# Reshaping a nanobody against a BrnT family toxin

An arginine, able both to pair with acids and to stack against rings, sat beside a phenylalanine in a loop of the target, a BrnT family toxin.

Target sequence: MTKIAFDASKRLTTLVERGLDMADAAEVFEGDHLTVEDDRFEYGESRYITVGFLAGWMVVLVWTPRGEACRIISMRKANDREQKAYAPRFR

Starting nanobody: EVQLVESGGGLVQPGRSLTLSCAASGFTVSDYDMGWYRQAPGKQRELVAAIIDGDANYADSVKGRFTISRDNAKNSIYLQMNSLRPEDTALYYCAASDMVIGRWGYWGQGTQVTVSS

Predicted structure:
Amino acid sequence: MTKIAFDASKRLTTLVERGLDMADAAEVFEGDHLTVEDDRFEYGESRYITVGFLAGWMVVLVWTPRGEACRIISMRKANDREQKAYAPRFR
Amino acid sequence: EVQLVESGGGLVQPGRSLTLSCAASGFTVSDYDMGWYRQAPGKQRELVAAIIDGDANYADSVKGRFTISRDNAKNSIYLQMNSLRPEDTALYYCAASDMVIGRWGYWGQGTQVTVSS
Repeated sequence: MTKIAFDASKRLTTLVERGLDMADAAEVFEGDHLTVEDDRFEYGESRYITVGFLAGWMVVLVWTPRGEACRIISMRKANDREQKAYAPRFR
Repeated sequence: EVQLVESGGGLVQPGRSLTLSCAASGFTVSDYDMGWYRQAPGKQRELVAAIIDGDANYADSVKGRFTISRDNAKNSIYLQMNSLRPEDTALYYCAASDMVIGRWGYWGQGTQVTVSS
């Protein structure tokens, strides 16, 4: 059973500023998605980037494993370049 | 066309402060991950600070001394560098990234920071 975890303050900020609720991240994992390891920075932990969908929006999720849970670090809408690049991969 | 233009570099004494600016054109900074890299002569380029998915991240060597920030109205990012040391001497680059352009696919030309007596 996969559970979603997050920082409550970050959830609120993300919802207010982006219209996305981190608590709903399970919907992203249950639908069509692609996941790669996040190597943009040396975080001291494994981090992953998942591109998928929430409420009809293509979204980009950054997360790290915590036991059986996925701790969501950030969630944002995909930008125009990302949407163009990834949309064909979700047929 | 995407451009990143750094400014604010210069020669400063140890212990002083300097603010670098990076003005972006051709894209909106809030839609991208933004960062600052530096490269000292004879060394590999290293990430100094980045805004990744809205969160500020810092290399251990600058944590507590440098602050990255973003001004969406000016479409710019900044690096506030306090308590500068000679080892901070480097060419500082602004960079942008998203999933399509990989790690850091867009780069400025750099601004030189020299910390010396």

All structures and binding effects here came from computation, not measurement. Residues were numbered sequentially along each chain rather than by an antibody scheme.

## 1. I52→W + D53→Q + G54→E

Carrying I52→W + D53→Q + G54→E, the binder was predicted to bind about as well as the starting design. These CDR2 swaps added bulk and moved a negative charge along the loop. Neither version had a reliable pose from which to read contacts, and the start remained the working design.

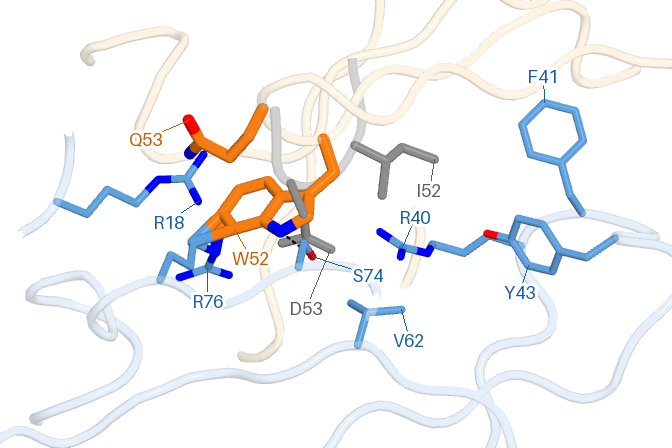
D53→Q and I52→W near target R18, R40, F41 and Y43, with old side chains gray, new ones orange and target residues blue. Here and below, any dashes link polar atoms that lie close in one sampled model; the description keeps to bonds found in a majority of the models.

## 2. S97→T + M99→S

S97→T + M99→S was predicted to be highly beneficial for binding. A credible pose emerged, with CDR3 residue T97 grazing the target's loop arginine, R40, and S99 resting against target R81 on a helix. Shedding the long methionine may have helped CDR3 settle, although neither swap was tested alone. This mutant became the working design.

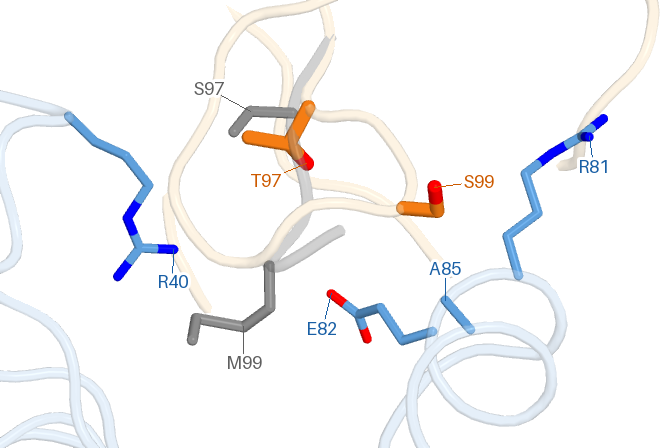
M99→S and S97→T near target R40, R81, E82 and A85, with the old binder laid onto the new pose.

## 3. I52→V + G54→D + I101→T

The I52→V + G54→D + I101→T mutant's modelled engagement with the target faded sharply. In CDR2, I52 had packed against target R40 and G54 had brushed target R18. In CDR3, I101 had nestled among target I49, V51, E82 and Y86. Shrinking both isoleucines may have removed too much nonpolar surface, but no dependable pose remained to check this.

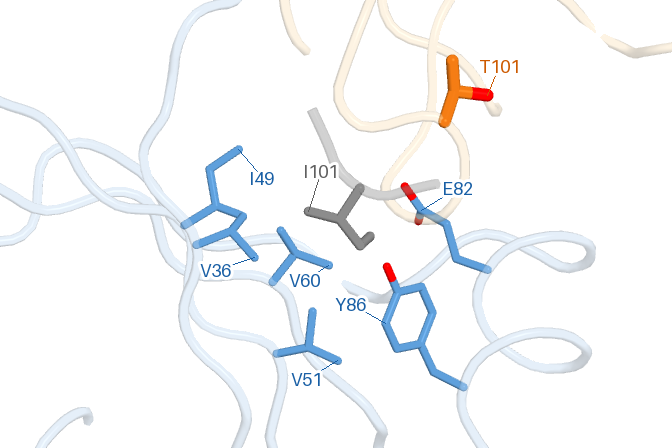
I101→T laid onto the earlier pose, among target I49, V51, E82 and Y86.

## 4. Y58→L + G105→D

Y58→L + G105→D was computed to favor complex formation. In CDR3, D105 formed a salt bridge with target R81, where glycine had made no lasting contact; CDR2 position 58 only grazed target F41 either way.

The pose shifted, bringing binder A50 and I52 against target F41 and binder N57 against target Y43, while binder G26, D31 and Y32 gave up contacts with target R81 or N79. Either the charge pair or the new packing could have helped. Both swaps were kept.

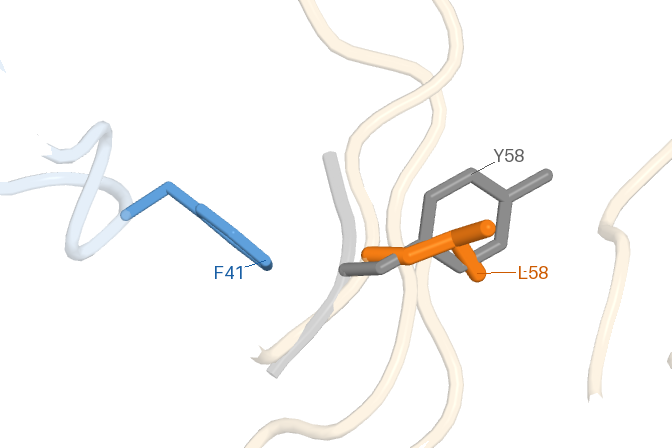
Y58→L beside target F41, with the old binder laid onto the new pose.

## 5. D33→H + T97→D

The binder with D33→H + T97→D was expected to bind far less avidly than the working design. D33 in CDR1 had formed a salt bridge with target R40, while T97 had lightly touched target R81. The mutant had no reliable pose, suggesting that the new CDR3 acid could not replace the lost one in this setting.

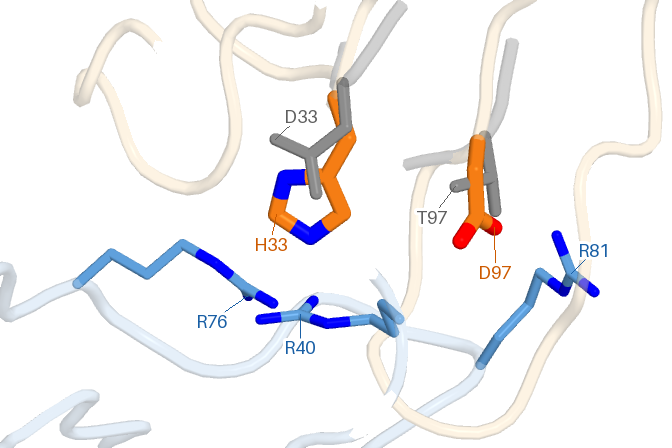
D33→H and T97→D near target R40, R76 and R81.

## 6. V29→F + D33→H + G102→L

Carrying V29→F + D33→H + G102→L, the binder formed a much weaker predicted interaction, and its placement became uncertain. Neither V29 in CDR1 nor G102 in CDR3 had touched the target consistently. Losing the bridge from binder D33 to target R40 was a plausible cause, though the added bulk could also have mattered.

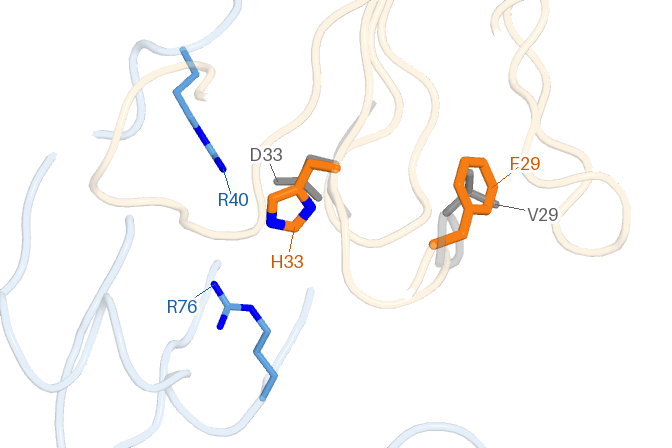
D33→H and V29→F, shown with target R40 and R76.

## 7. D33→G + D53→R + L58→E

D33→G + D53→R + L58→E was predicted to be severely detrimental to binding, with no trustworthy pose. Binder D33 and D53 had both paired with target R40, and D53 had also contacted target K10 and S74. Binder L58 had only skimmed target F41. Removing two acids and putting an arginine near R40 probably turned attraction into repulsion.

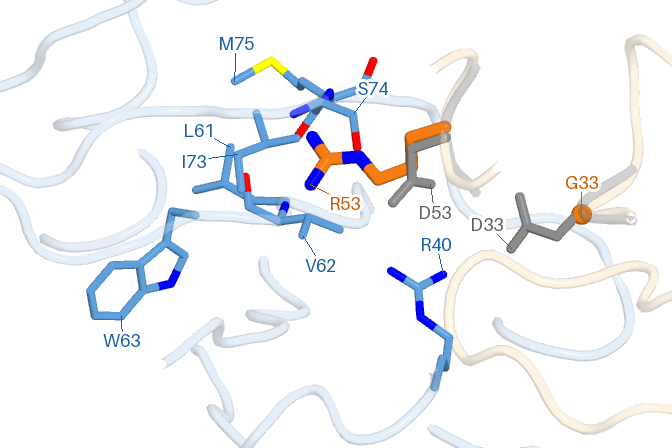
D53→R and D33→G laid onto the earlier pose, near target R40, V62, I73 and S74.

## 8. I52→S + V100→H + D105→I

The I52→S + V100→H + D105→I mutant's computed engagement fell steeply, leaving no clear pose. Binder I52 had leaned on target R40 and F41, V100 on the target's strand residues I49 and V60, and D105 had paired with target R81. The swaps put polar groups at two packing sites and hydrocarbon at a charged one, any of which could have hurt.

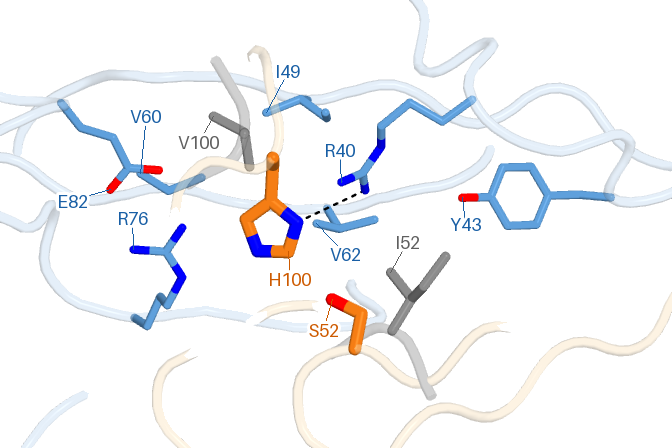
V100→H and I52→S near target R40, I49, V60 and E82.

## 9. A50→L + N57→D + D98→E

A50→L + N57→D + D98→E was predicted to disfavor complex formation strongly. In CDR2, A50 had lain against target F41, and N57 against F41 and Y43. In CDR3, D98 had hydrogen-bonded to target N79 and paired with R81. A longer acid might have spoiled that geometry, or the rings might have suited the CDR2 swaps poorly; without a reliable pose, the cause stayed open.

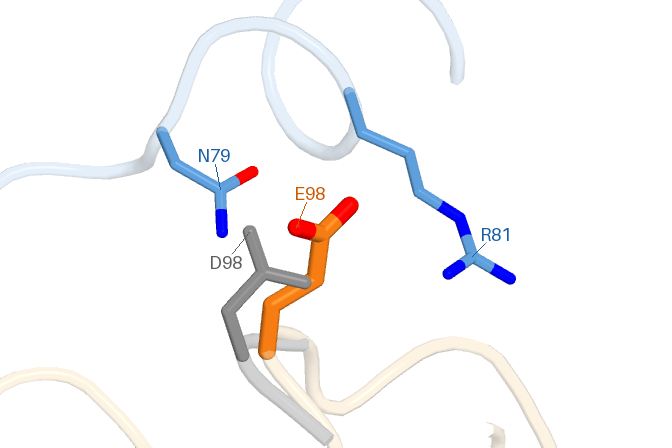
D98→E beside target N79 and R81.

## 10. D33→H + G102→L

The binder with D33→H + G102→L was expected to bind much less avidly than the working design, and it could not be placed with confidence. This was mutant 6 without V29→F, so the phenylalanine was not needed for the decline. Binder G102 had made no steady contact, and suspicion again fell on the lost bridge from D33 to target R40.

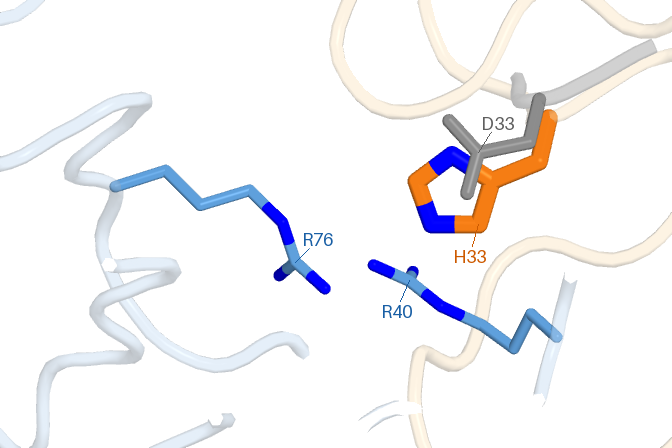
D33→H beside target R40 and R76.

## 11. D53→R + V100→W

Carrying D53→R + V100→W, the binder formed a far weaker modelled interaction, with no settled pose. The first swap reversed a charge that had paired with target R40. The second put a large indole where valine had fitted against target I49 and V60 and made a backbone hydrogen bond to E82. Repulsion and crowding were both plausible.

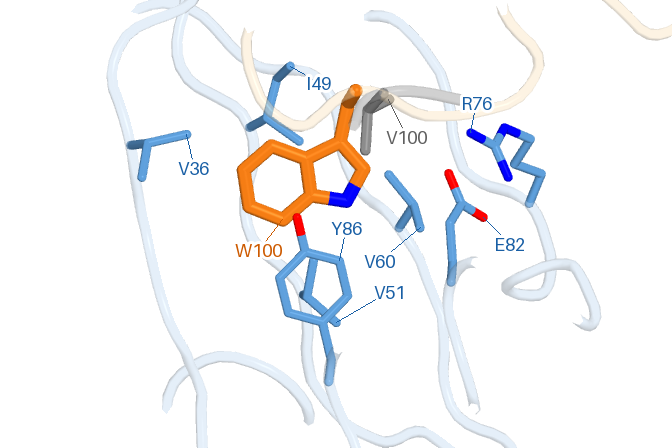
V100→W among target I49, V60, E82 and Y86.

## 12. D33→H + A50→M + T97→D

D33→H + A50→M + T97→D was predicted to be beneficial for binding. In a shifted pose, binder D97 took up a salt bridge with target R40, while H33 hydrogen-bonded to target D38 and packed against R40, I49 and V62. Binder M50 reached both target F41 and Y43, where alanine had met only F41. Binder D31 gained contacts with target R18 and R76, while binder I52 lost its packing on the loop and D53 its bridge to target R40.

Only A50→M separated this mutant from mutant 5, so methionine made the difference in this combination, perhaps by fitting flexibly against both rings and steadying the new pose. All three swaps entered the working design.

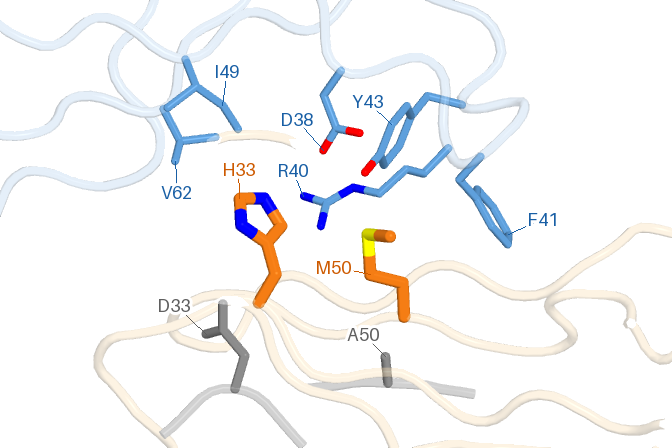
D33→H and A50→M near target D38, R40, F41 and Y43.

## 13. V29→F + I101→T + G102→L

The V29→F + I101→T + G102→L mutant's predicted engagement intensified. Binder I101 had packed against target V36, I49, V51 and Y86, whereas T101 merely brushed target R81. Next door, L102 packed against target R40 and I49, which glycine had scarcely reached, so leucine may have taken over part of the nonpolar role. Binder F29 made no steady contact.

Elsewhere, binder I52 met target V62 and binder D98 drew near the like-charged target E82, while binder D31 and Y32 lost some contacts. The three swaps were carried forward, their separate effects unresolved.

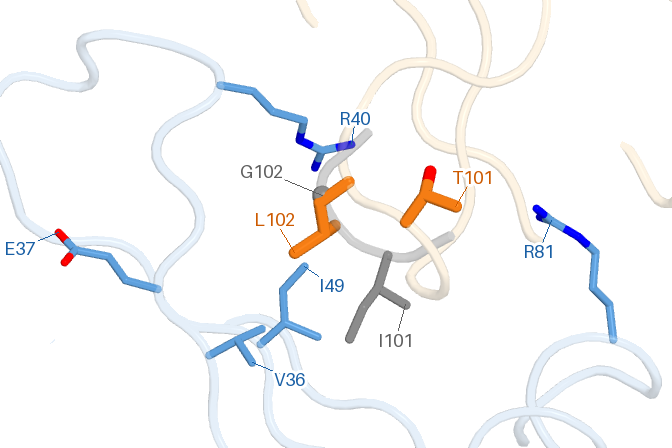
I101→T and G102→L near target V36, R40, I49 and R81, with the old binder laid onto the new pose.

## 14. D97→L + S99→L

D97→L + S99→L was computed to disfavor complex formation heavily, and no reliable pose survived. Binder D97 had supplied the salt bridge to target R40, and S99 had hydrogen-bonded to target E82 and Y86, partly through backbone atoms. Leucine side chains offered neither charge nor hydrogen bonding, which probably left polar partners unsatisfied.

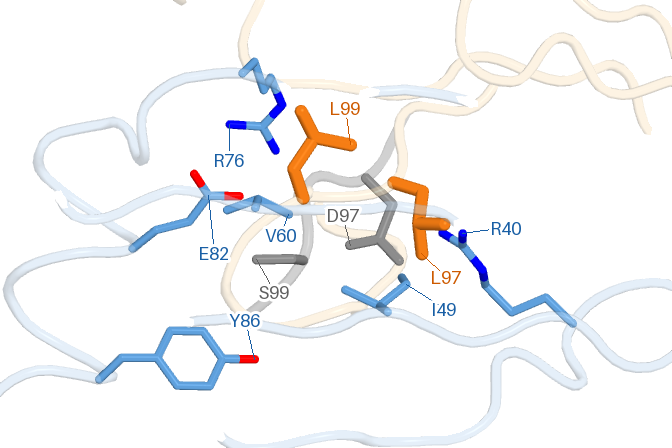
S99→L and D97→L laid onto the earlier pose, near target R40, E82 and Y86.

## 15. D31→F + H33→W + D55→A

The binder with D31→F + H33→W + D55→A was expected to bind far less avidly than the working design. Binder D31 had hydrogen-bonded to target R76 and N79, but F31 only packed against N79. Binder W33 lay against target R40 and I49 without histidine's hydrogen bond, and A55 in CDR2 lost the salt bridge to target R47. Aromatic packing apparently could not repay these polar losses.

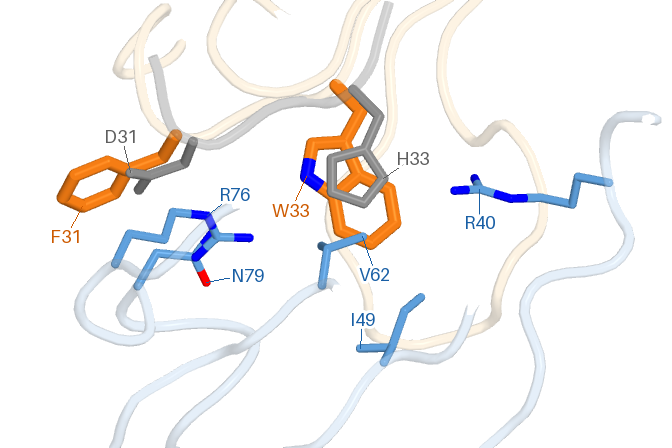
H33→W and D31→F near target R40, I49, R76 and N79.

## 16. M50→T + N57→I

Carrying M50→T + N57→I, the binder formed a much weaker computed interaction. Binder I57 kept its contacts with target F41 and Y43 and added R47, but the short T50 reached neither ring. Binder H33 also stopped packing against target R40. This fitted a supporting role for methionine, although the isoleucine could have shared the blame.

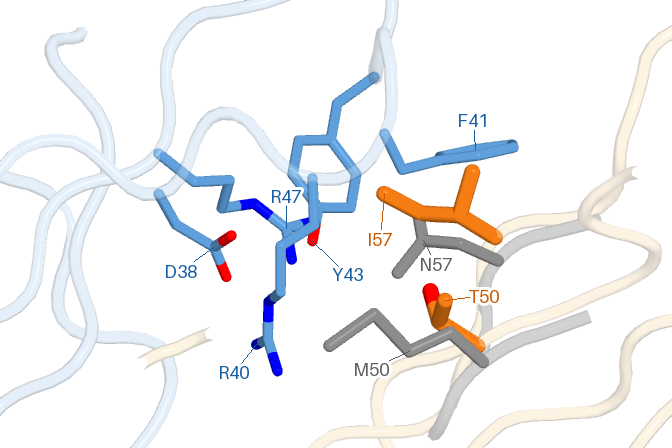
N57→I and M50→T near target R40, F41, Y43 and R47.

## 17. I52→R + L58→V + S99→L

I52→R + L58→V + S99→L was predicted to be very detrimental to binding. Binder L99 gained packing against target I49, V51 and V60 and kept the backbone hydrogen bonds, but lost serine's side-chain bond to target E82. Binder R52 still met target V62 and now paired with D38, while V58, like leucine, grazed target F41.

The gains may have been outweighed by the positive charge of R52 close to target R40, and by contacts lost at binder H33, D53 and D98.

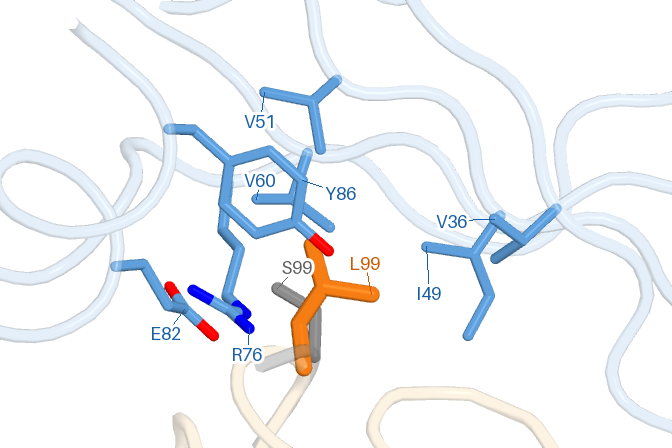
S99→L among target I49, V51, V60, E82 and Y86.

## 18. N57→L + D98→F + W104→Y

The N57→L + D98→F + W104→Y mutant's modelled engagement dropped greatly, and its pose became uncertain. Phenylalanine could not reproduce binder D98's hydrogen bond to target N79 or its salt bridge to R81, though it removed a charge near target E82. Altered packing of binder position 57 on target F41 and Y43, or of CDR3 position 104 on target R40, may also have contributed.

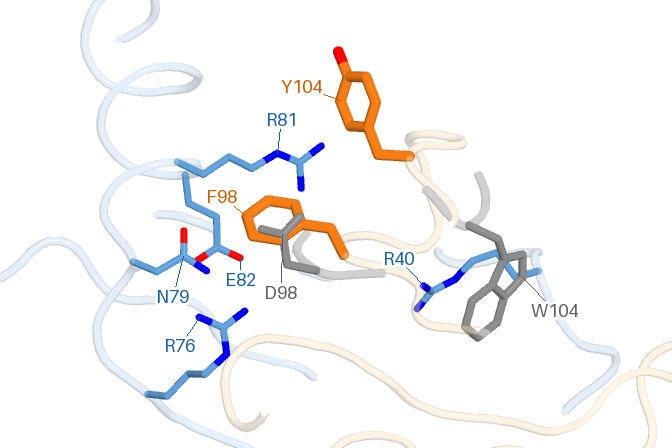
D98→F and W104→Y laid onto the earlier pose, near target R40, N79, R81 and E82.

## 19. L58→I + T101→E

L58→I + T101→E was predicted to disfavor complex formation markedly. Binder position 58 still only skimmed target F41, and E101 lost threonine's light touch on target R81 without forming a salt bridge. Binder L102 gained contact with target D38, while binder H33 lost its packing on target R40. These small changes did not readily explain so large a decline.

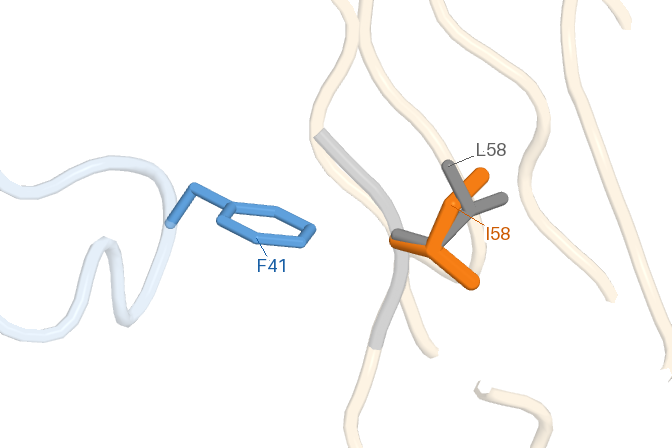
L58→I beside target F41.

## The final design

Mutant 13 was the best overall, with a confidently modelled interface and far better predicted binding than the start. It carried V29→F + D33→H + A50→M + Y58→L + S97→D + M99→S + I101→T + G102→L + G105→D.

Final sequence: EVQLVESGGGLVQPGRSLTLSCAASGFTFSDYHMGWYRQAPGKQRELVAMIIDGDANLADSVKGRFTISRDNAKNSIYLQMNSLRPEDTALYYCAADDSVTLRWDYWGQGTQVTVSS

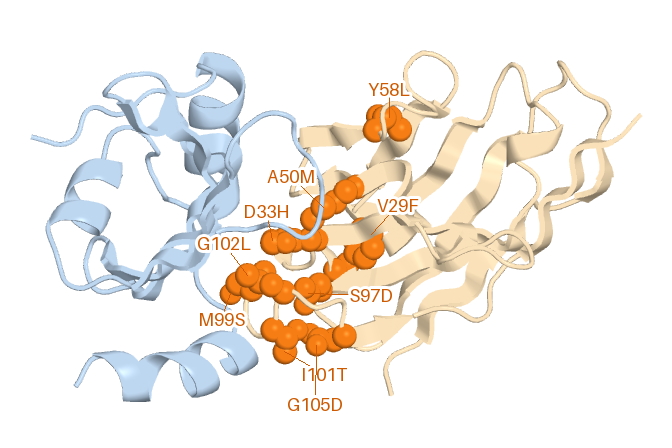
The whole final complex, with the target pale blue, the binder pale orange and side chains that differ from the start as orange spheres.

## What this target wanted from a binder

The predictions favored acids facing the target's basic residues: binder D97 at R40, D98 and D105 at R81, D53 at K10 and R18, and D55 at R47. Target R40 also gathered packing from binder H33, L102 and W104. The target's F41 and Y43 suited a long, flexible methionine at binder position 50, alongside N57 and framework L47. Small hydrogen-bonding residues served elsewhere, with binder D31 facing target R76 and N79, and binder S99 facing target E82 and Y86.

The predictions went against mutants that put arginine near target R40, removed its acidic partner without a working replacement, shortened binder M50, or traded polar contacts for hydrophobic bulk. Because swaps came in groups, these preferences were largely inferred, and they depended on context: D33→H + T97→D was favored only when A50→M came with it.